Engineer: The target is a DUF6508 domain-containing protein: MNNKDKKQLLINLHVPNTEYKHEVFYKALQEMDDLIGDYSKYFIDMDVDKALELTATANYELCCALLTLTLREDYWSEGSFEERYKAGQIMDIVNRMIELLE

The starting nanobody, numbered sequentially like the target, is: DVQLQASGGGSVQAGGSLRLSCVASQNIDSFVFMGWYRQVPGSQRERVALIYRSGATYAGSVEGRFTISRDNAKNSIYLQMNNLKPEDSAVYYCRADTLDSYWGQGTQVTVSS

Computed backbone of the complex, before any changes:
């Protein structure tokens, strides 16, 4: 998938409050082929809150790892993805990715 | 094509204020975001402030001192820069995004000690 197609998918995630389900974000990242299976290598000795502090200065690959991390966190901490979305933390990652895709 | 015209730069003493303006050639409602970047010669452009429909984000180094705003009727965004420091000296560029990224020509800000 080229960068313009990825950018369009990320922009489409800005649909307010009706489409913030975990599955929507997971499928978008999967379609872009940007799921980072070994994401944990980026966050050694960090909890999720500490890792999310990296968002503002992250490059594109690190953003993909951050988003993957938050999607996987929900599997062992049910409801965490929705809580982070409501806190603006998920869309902060998405907005950084859009910024990096010129 | 979208055209962006940045203005409002200049020279100021440390502690002073400046207000940058960027006017777009079309309605700014259509942009995903607009914002300001800055560049010192020999460095990469860095984000200063972005404004989305949902709110604004700021670089840590300017948070609390700079405020981005928009005026849809004038197709413009603004950057109010207060308590300016010498490290704020740079060329400031306006950016606006749809699927494509559009950039203004830049306006120089120089902050003297």
């Amino acid at each position: 998938m080229n960068n313009k197609d990825k950018k369009q998918l990320l922009i489409n995630l800005h649909v307010p409050n009706t489409e913030y389900k975990h599955e929507v974000f997971y499928k978008a990242l999967q379609e872009m082929d940007d799921l980072i299976g070994d994401y944990s290598k980026y966050f050694i000795d960090m909890d999720v809150d500490k890792a999310l502090e990296l968002t503002a200065t992250a490059n594109y690959e690190l953003c993909c790892a951050l988003l993957t991390l938050t999607l996987r966190e929900d599997y062992w901490s049910e409801g965490s993805f929705e809580e982070r979305y409501k806190a603006g933390q998920i869309m902060d990652i998405v907005n950084r990715m859009i910024e990096l895709l010129e | 094509d979208v055209q962006l015209q940045a203005s409002g730069g200049g020279s100021v003493q440390a502690g002073g204020s400046l207000r940058l303006s960027c006017v777009a050639s079309q309605n700014i409602d259509s942009f995903v975001f607009m914002g300001w970047y800055r560049q010192v010669p020999g460095s990469q452009r860095e984000r200063v402030a972005l404004i989305y429909r949902s709110g604004a984000t700021y670089a840590g180094s300017v948070e609390g001192r700079f405020t981005i705003s928009r005026d849809n009727a004038k197709n413009s965004i603004y950057l109010q820069m207060n308590n300016l420091k010498p490290e704020d000296s740079a060329v400031y560029y306006c950016r606006a995004d749809t699927l494509d990224s559009y950039w203004g020509q830049g306006t120089q800000v120089t902050v003297s000690s």

Analyst: All structures and binding effects here are computed, not measured.

Engineer: What happens with R95K, T98S and S101T together in the binder's CDR3?

Analyst: Binder R95 hydrogen-bonds to the backbone of target E99 and lies near the like-charged target K7. T98 and S101 graze that lysine, and S101 also brushes target E102. Predicted affinity falls sharply, so the starting design remains the running best. The variant has no reliable pose. Lysine may not reproduce arginine's hydrogen bond, but the three swaps can't be separated.

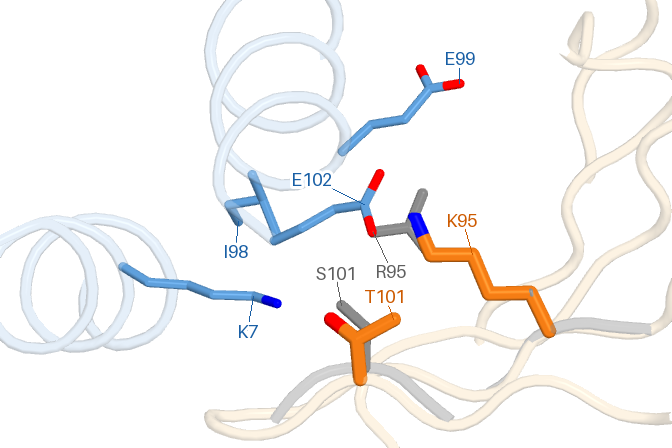
R95K and S101T are laid onto the earlier pose near target K7, I98, E99 and E102, with old side chains gray, new ones orange and target residues blue. Dashes in these pictures mark polar contacts in a single prediction; the text goes by what most predictions agree on, which may be fewer bonds.

Engineer: What about F33L in CDR1?

Analyst: F33 rests against target I98. The modelled interaction gets stronger, and L33 joins the running best. The leucine lies against target E99 instead, so a smaller, more flexible hydrophobic side chain may fit this helix better.

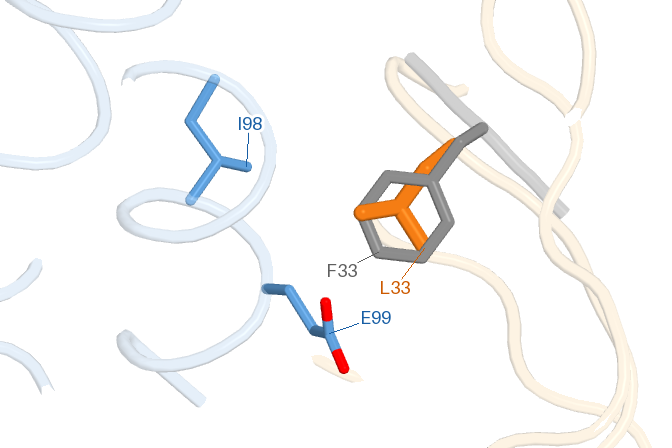
F33L is shown beside target I98 and E99.

Engineer: And T98G in CDR3?

Analyst: T98 has only glancing contact with target K7 and I11. By the model, the variant is much less likely to bind, and the swap is dropped. No dependable pose emerges. Such light contacts don't explain the loss, though glycine may loosen this version of the loop.

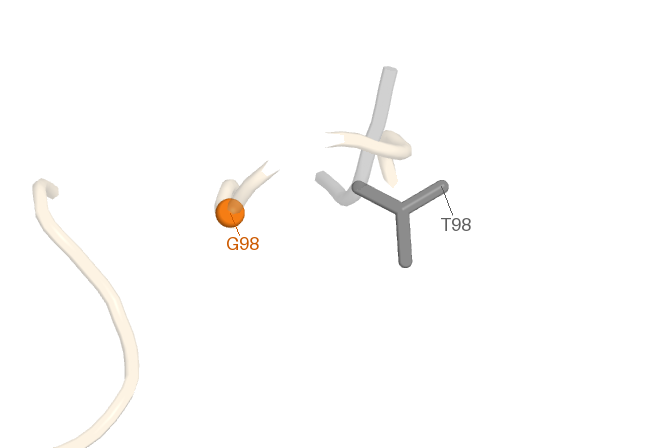
T98G is shown with no target residue close enough to draw.

Engineer: How does the neighbouring swap, D97M, fare?

Analyst: D97 sits against target K7 and forms a salt bridge with it. Predicted affinity falls steeply, so D97 stays. The variant can't be placed with confidence. Neutral methionine presumably gives up the charge pair with nothing in this loop to compensate.

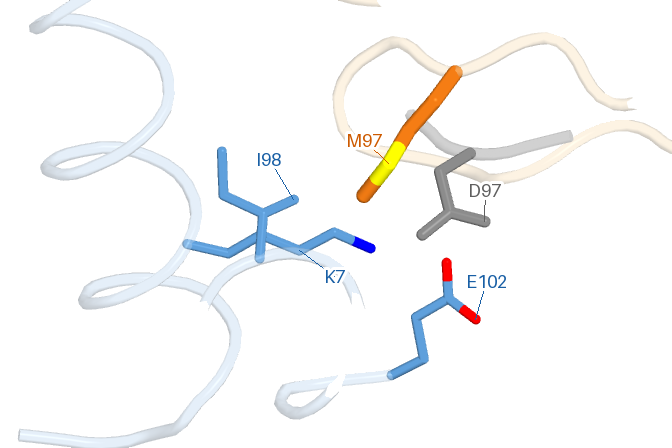
D97M is shown with target K7, I98 and E102.

Engineer: What does D100W do, further along CDR3?

Analyst: D100 makes a salt bridge with target K4. The modelled interaction gets much weaker, and the running best stands. Tryptophan lies against the same lysine, but that packing apparently can't replace the attraction between opposite charges.

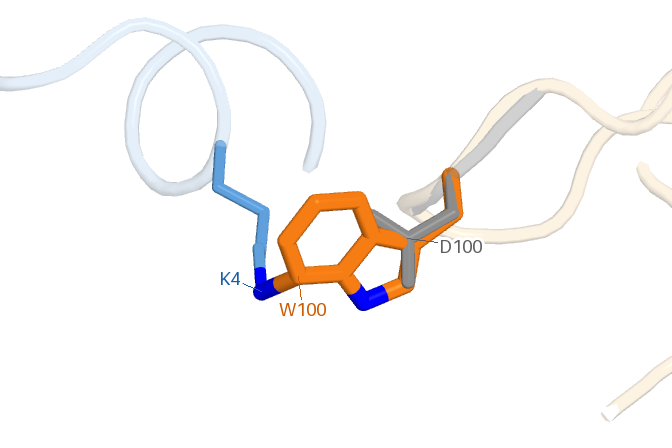
D100W is shown next to target K4.

Engineer: What about D97E?

Analyst: This replaces the aspartate paired with target K7. Predicted affinity falls a long way, and the swap is discarded. There is no trustworthy pose. Glutamate keeps the charge but is one carbon longer, which suggests that geometry matters here and negative charge alone is not enough.

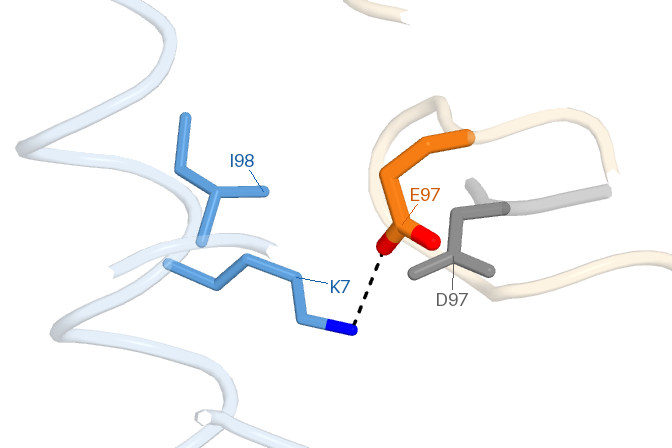
D97E is shown with target K7 and I98.

Engineer: In CDR2, what comes of R53S?

Analyst: R53 has no lasting contact with the target. Predicted affinity is about unchanged, and the running best keeps R53. Serine makes no stable contact either, so this side chain probably contributes little in this pose.

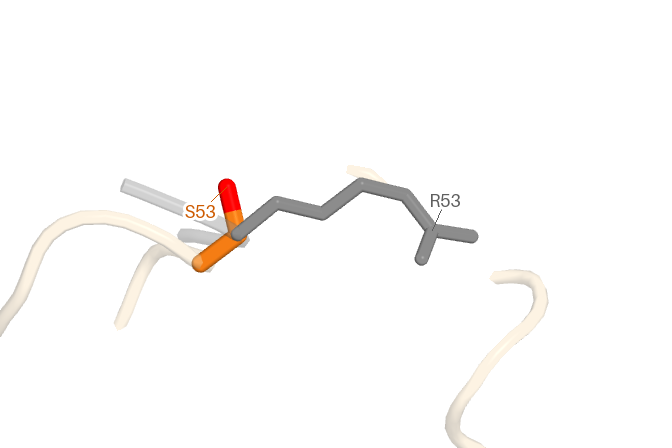
R53S is shown with no target residue within drawing range.

Engineer: And the binder's A56T, also in CDR2?

Analyst: That alanine doesn't consistently touch the target. The variant is more likely to bind, by the model, so T56 is carried forward with L33. Threonine has no consistent contact either, so the contacts leave the gain unexplained. Its branched side chain might influence the loop's shape.

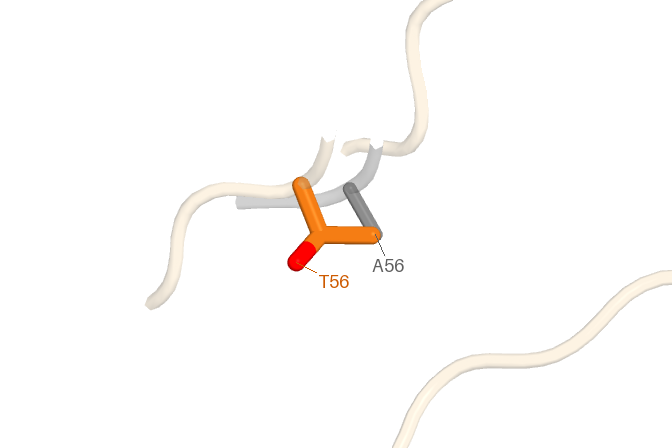
Binder A56T is shown with no target residue near enough to draw.

Engineer: What happens with R95N in the binder?

Analyst: R95 hydrogen-bonds to the target's E99 backbone, leans on its E102 and sits near its K7. The modelled interaction becomes far weaker, so arginine stays. The pose is uncertain. Asparagine removes a possible repulsion from the lysine, but is probably too short to keep the other contacts.

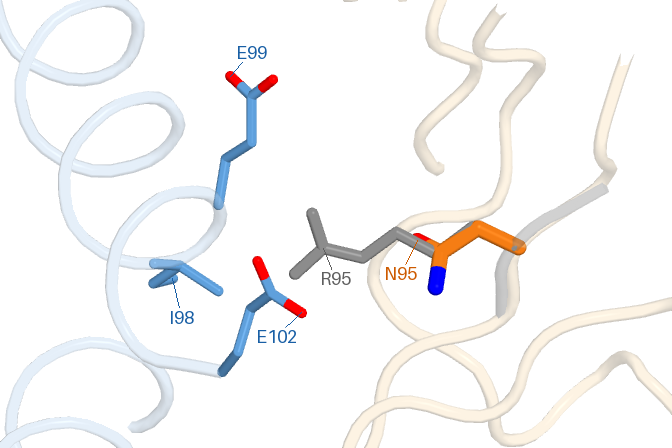
R95N is laid onto the earlier pose beside target I98, E99 and E102.

Engineer: How about L33R, Y52N and D100S in one round?

Analyst: L33 touches target E99, Y52 in CDR2 rests on target N95 and hydrogen-bonds to its backbone, and D100 pairs with target K4. Predicted affinity falls heavily, and none of the swaps is kept. No clear pose is found. Packing and a salt bridge may be lost together, but no single swap can be blamed.

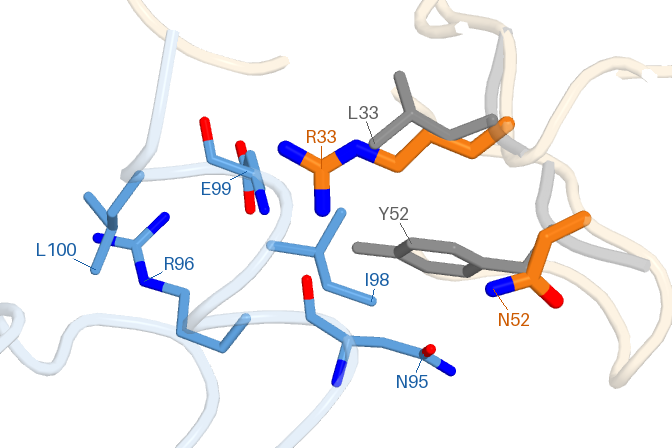
L33R and Y52N are laid onto the earlier pose near target N95, R96, I98 and E99.

Engineer: What does D97M do with T56 in place?

Analyst: D97 still lies against target K7 in a salt bridge. The design is again much less likely to bind, by the model, and the running best holds. With the pose unresolved, the likeliest reading is still an uncompensated loss of the charge pair.

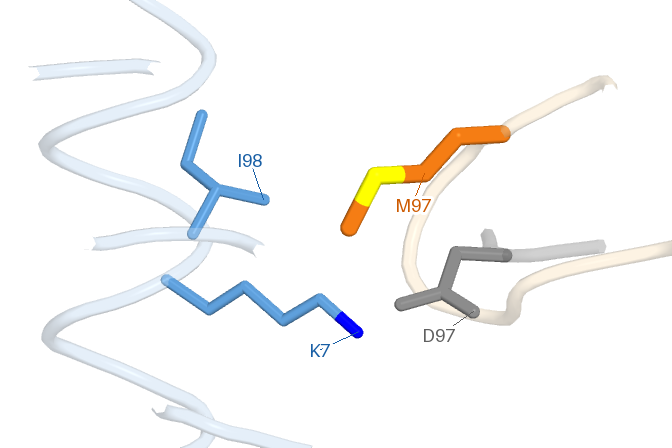
D97M is shown near target K7 and I98.

Engineer: And R53S on this background?

Analyst: R53 still has no regular partner on the target. The modelled interaction stays about as strong, and the swap isn't adopted. Serine just brushes target H14, apparently too lightly to matter.

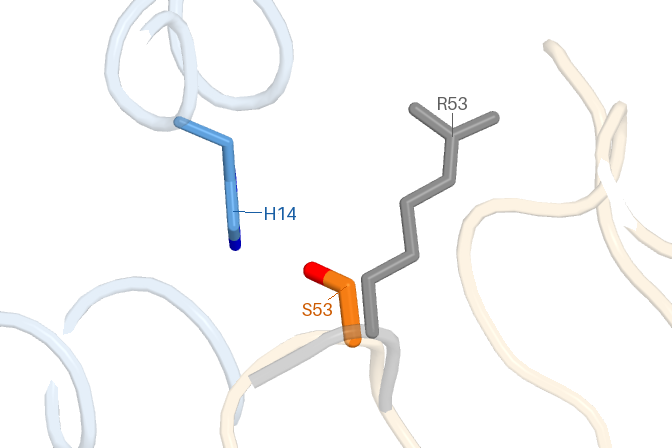
R53S is shown beside target H14.

Engineer: What about S54G in CDR2 together with D97M and T98G?

Analyst: S54 grazes target N95, D97 has its salt bridge to target K7, and T98 skims target K7 and I11. Predicted affinity rises sharply, and all three swaps enter the running best.

G54 has no persistent contact, M97 lies against target E99, and the G98 backbone hydrogen-bonds to target K7. Binder V32 gains packing with target H14, L33 with target N95, and Y37 with target E99. Binder L33 and L50 come off that glutamate, and R47 loses its hydrogen bond to the backbone of target A56.

D97M and T98G each lower predicted affinity alone, so the swaps appear to depend on one another. Glycine may let the backbone take over the lysine while methionine settles elsewhere. The share due to S54G is not isolated.

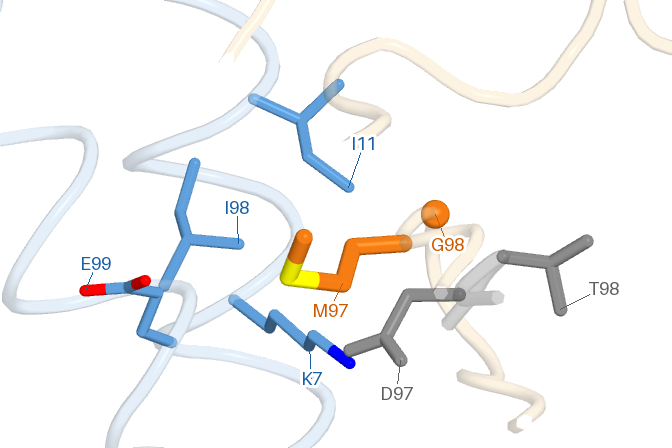
D97M and T98G are shown with target K7, I11, I98 and E99.

Engineer: How does D100Y fare?

Analyst: D100 is still paired with target K4. The modelled interaction gets much weaker, so aspartate stays. Tyrosine rests against the lysine, while binder L99 loses contact with target I11 and S101 loses a hydrogen bond to target K7. As with tryptophan, a ring seems a poor substitute for the charge, and its bulk may shift the loop.

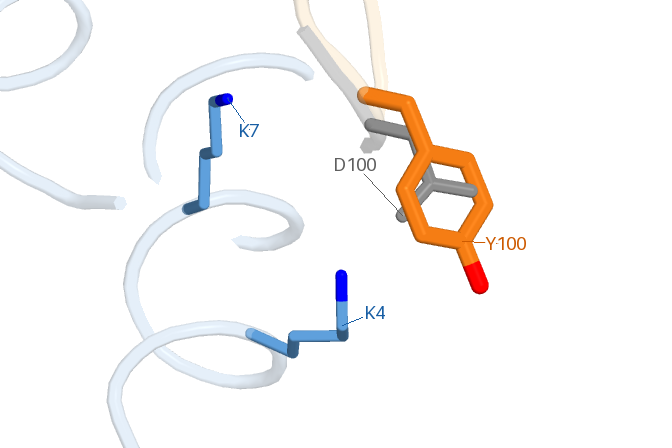
D100Y is shown with target K4 and K7.

Engineer: What comes of M97K?

Analyst: M97 sits against target E99. By the model, the variant is far less likely to bind, and methionine is retained. No pose is dependable. Although that glutamate could attract a lysine, target K7 and binder R95 may repel it.

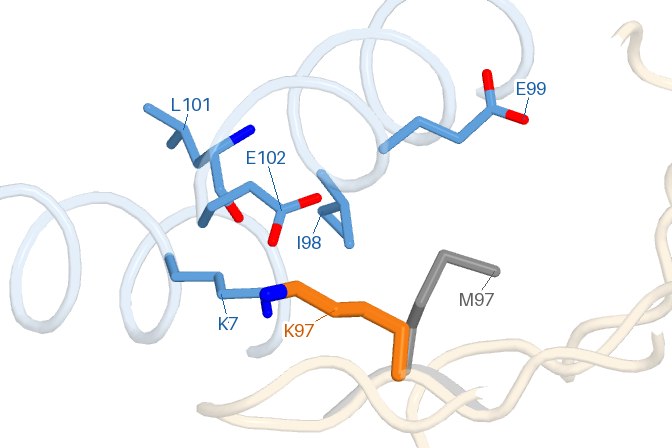
M97K is laid onto the earlier pose near target K7, I98, E99 and E102.

Engineer: And L33F, T57S and G98S together?

Analyst: L33 contacts target N95 and I98, T57 in CDR2 hydrogen-bonds to target D92, and the G98 backbone bonds to target K7. Predicted affinity falls greatly, leaving the running best unchanged.

F33 keeps leucine's partners and adds target E99, and S57 keeps its hydrogen bond, but S98 only grazes target K7 and I11. Binder R47 gains a salt bridge to target D92 and moves clear of target R96, M97 reaches target I98, and the L99 backbone bonds to target K7. Meanwhile R53 leaves target P16, and R95 loses its bond to the target's E99 backbone. Extra bulk at binder positions 33 and 98 may force a poorer fit despite the new contacts, though this round can't single out a swap.

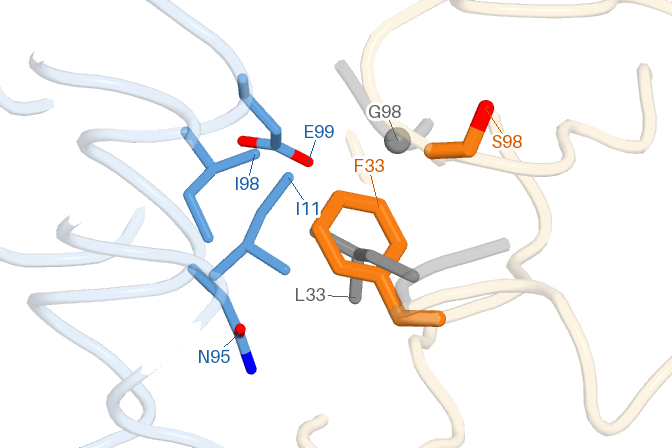
L33F and G98S are shown with target I11, N95, I98 and E99.

Engineer: Which design is best overall?

Analyst: The one carrying F33L, S54G, A56T, D97M and T98G. Its predicted affinity is far above the starting design's, and its interface is modelled with confidence: DVQLQASGGGSVQAGGSLRLSCVASQNIDSFVLMGWYRQVPGSQRERVALIYRGGTTYAGSVEGRFTISRDNAKNSIYLQMNNLKPEDSAVYYCRAMGLDSYWGQGTQVTVSS

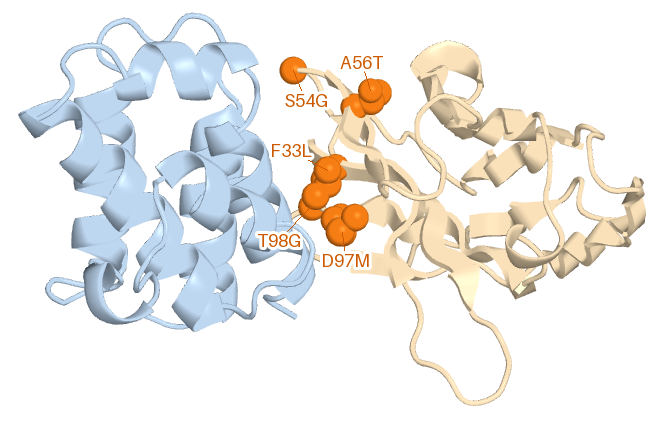
The whole final complex is shown with the target pale blue, the binder pale orange and the side chains that differ from the start as orange spheres.

Engineer: What does this target want from a binder?

Analyst: The predictions favor charged and polar partners for the target's lysines and acids. Binder D100 pairs with target K4, while S101 and the G98 backbone hydrogen-bond to target K7. The long binder R95 bonds to the target's E99 backbone and pairs with its E102. Framework Y37 and R47 hold target E99 by a hydrogen bond and a salt bridge, and T57 bonds to target D92.

They also favor well-fitted packing along the helices: binder V32 on target I11 and H14, L33 on target N95 and I98, Y52 on target H14 and M91, and L99 on target Q8 and I11. Binder R53 rests on target P16, and T56 helps without an evident contact. M97 and G98 are favored only as a set, which here includes G54.

The predictions argue against aromatic rings at binder position 100, a short side chain like asparagine at 95, glutamate or lysine at 97 in the loops tried, and introducing M97 or G98 alone.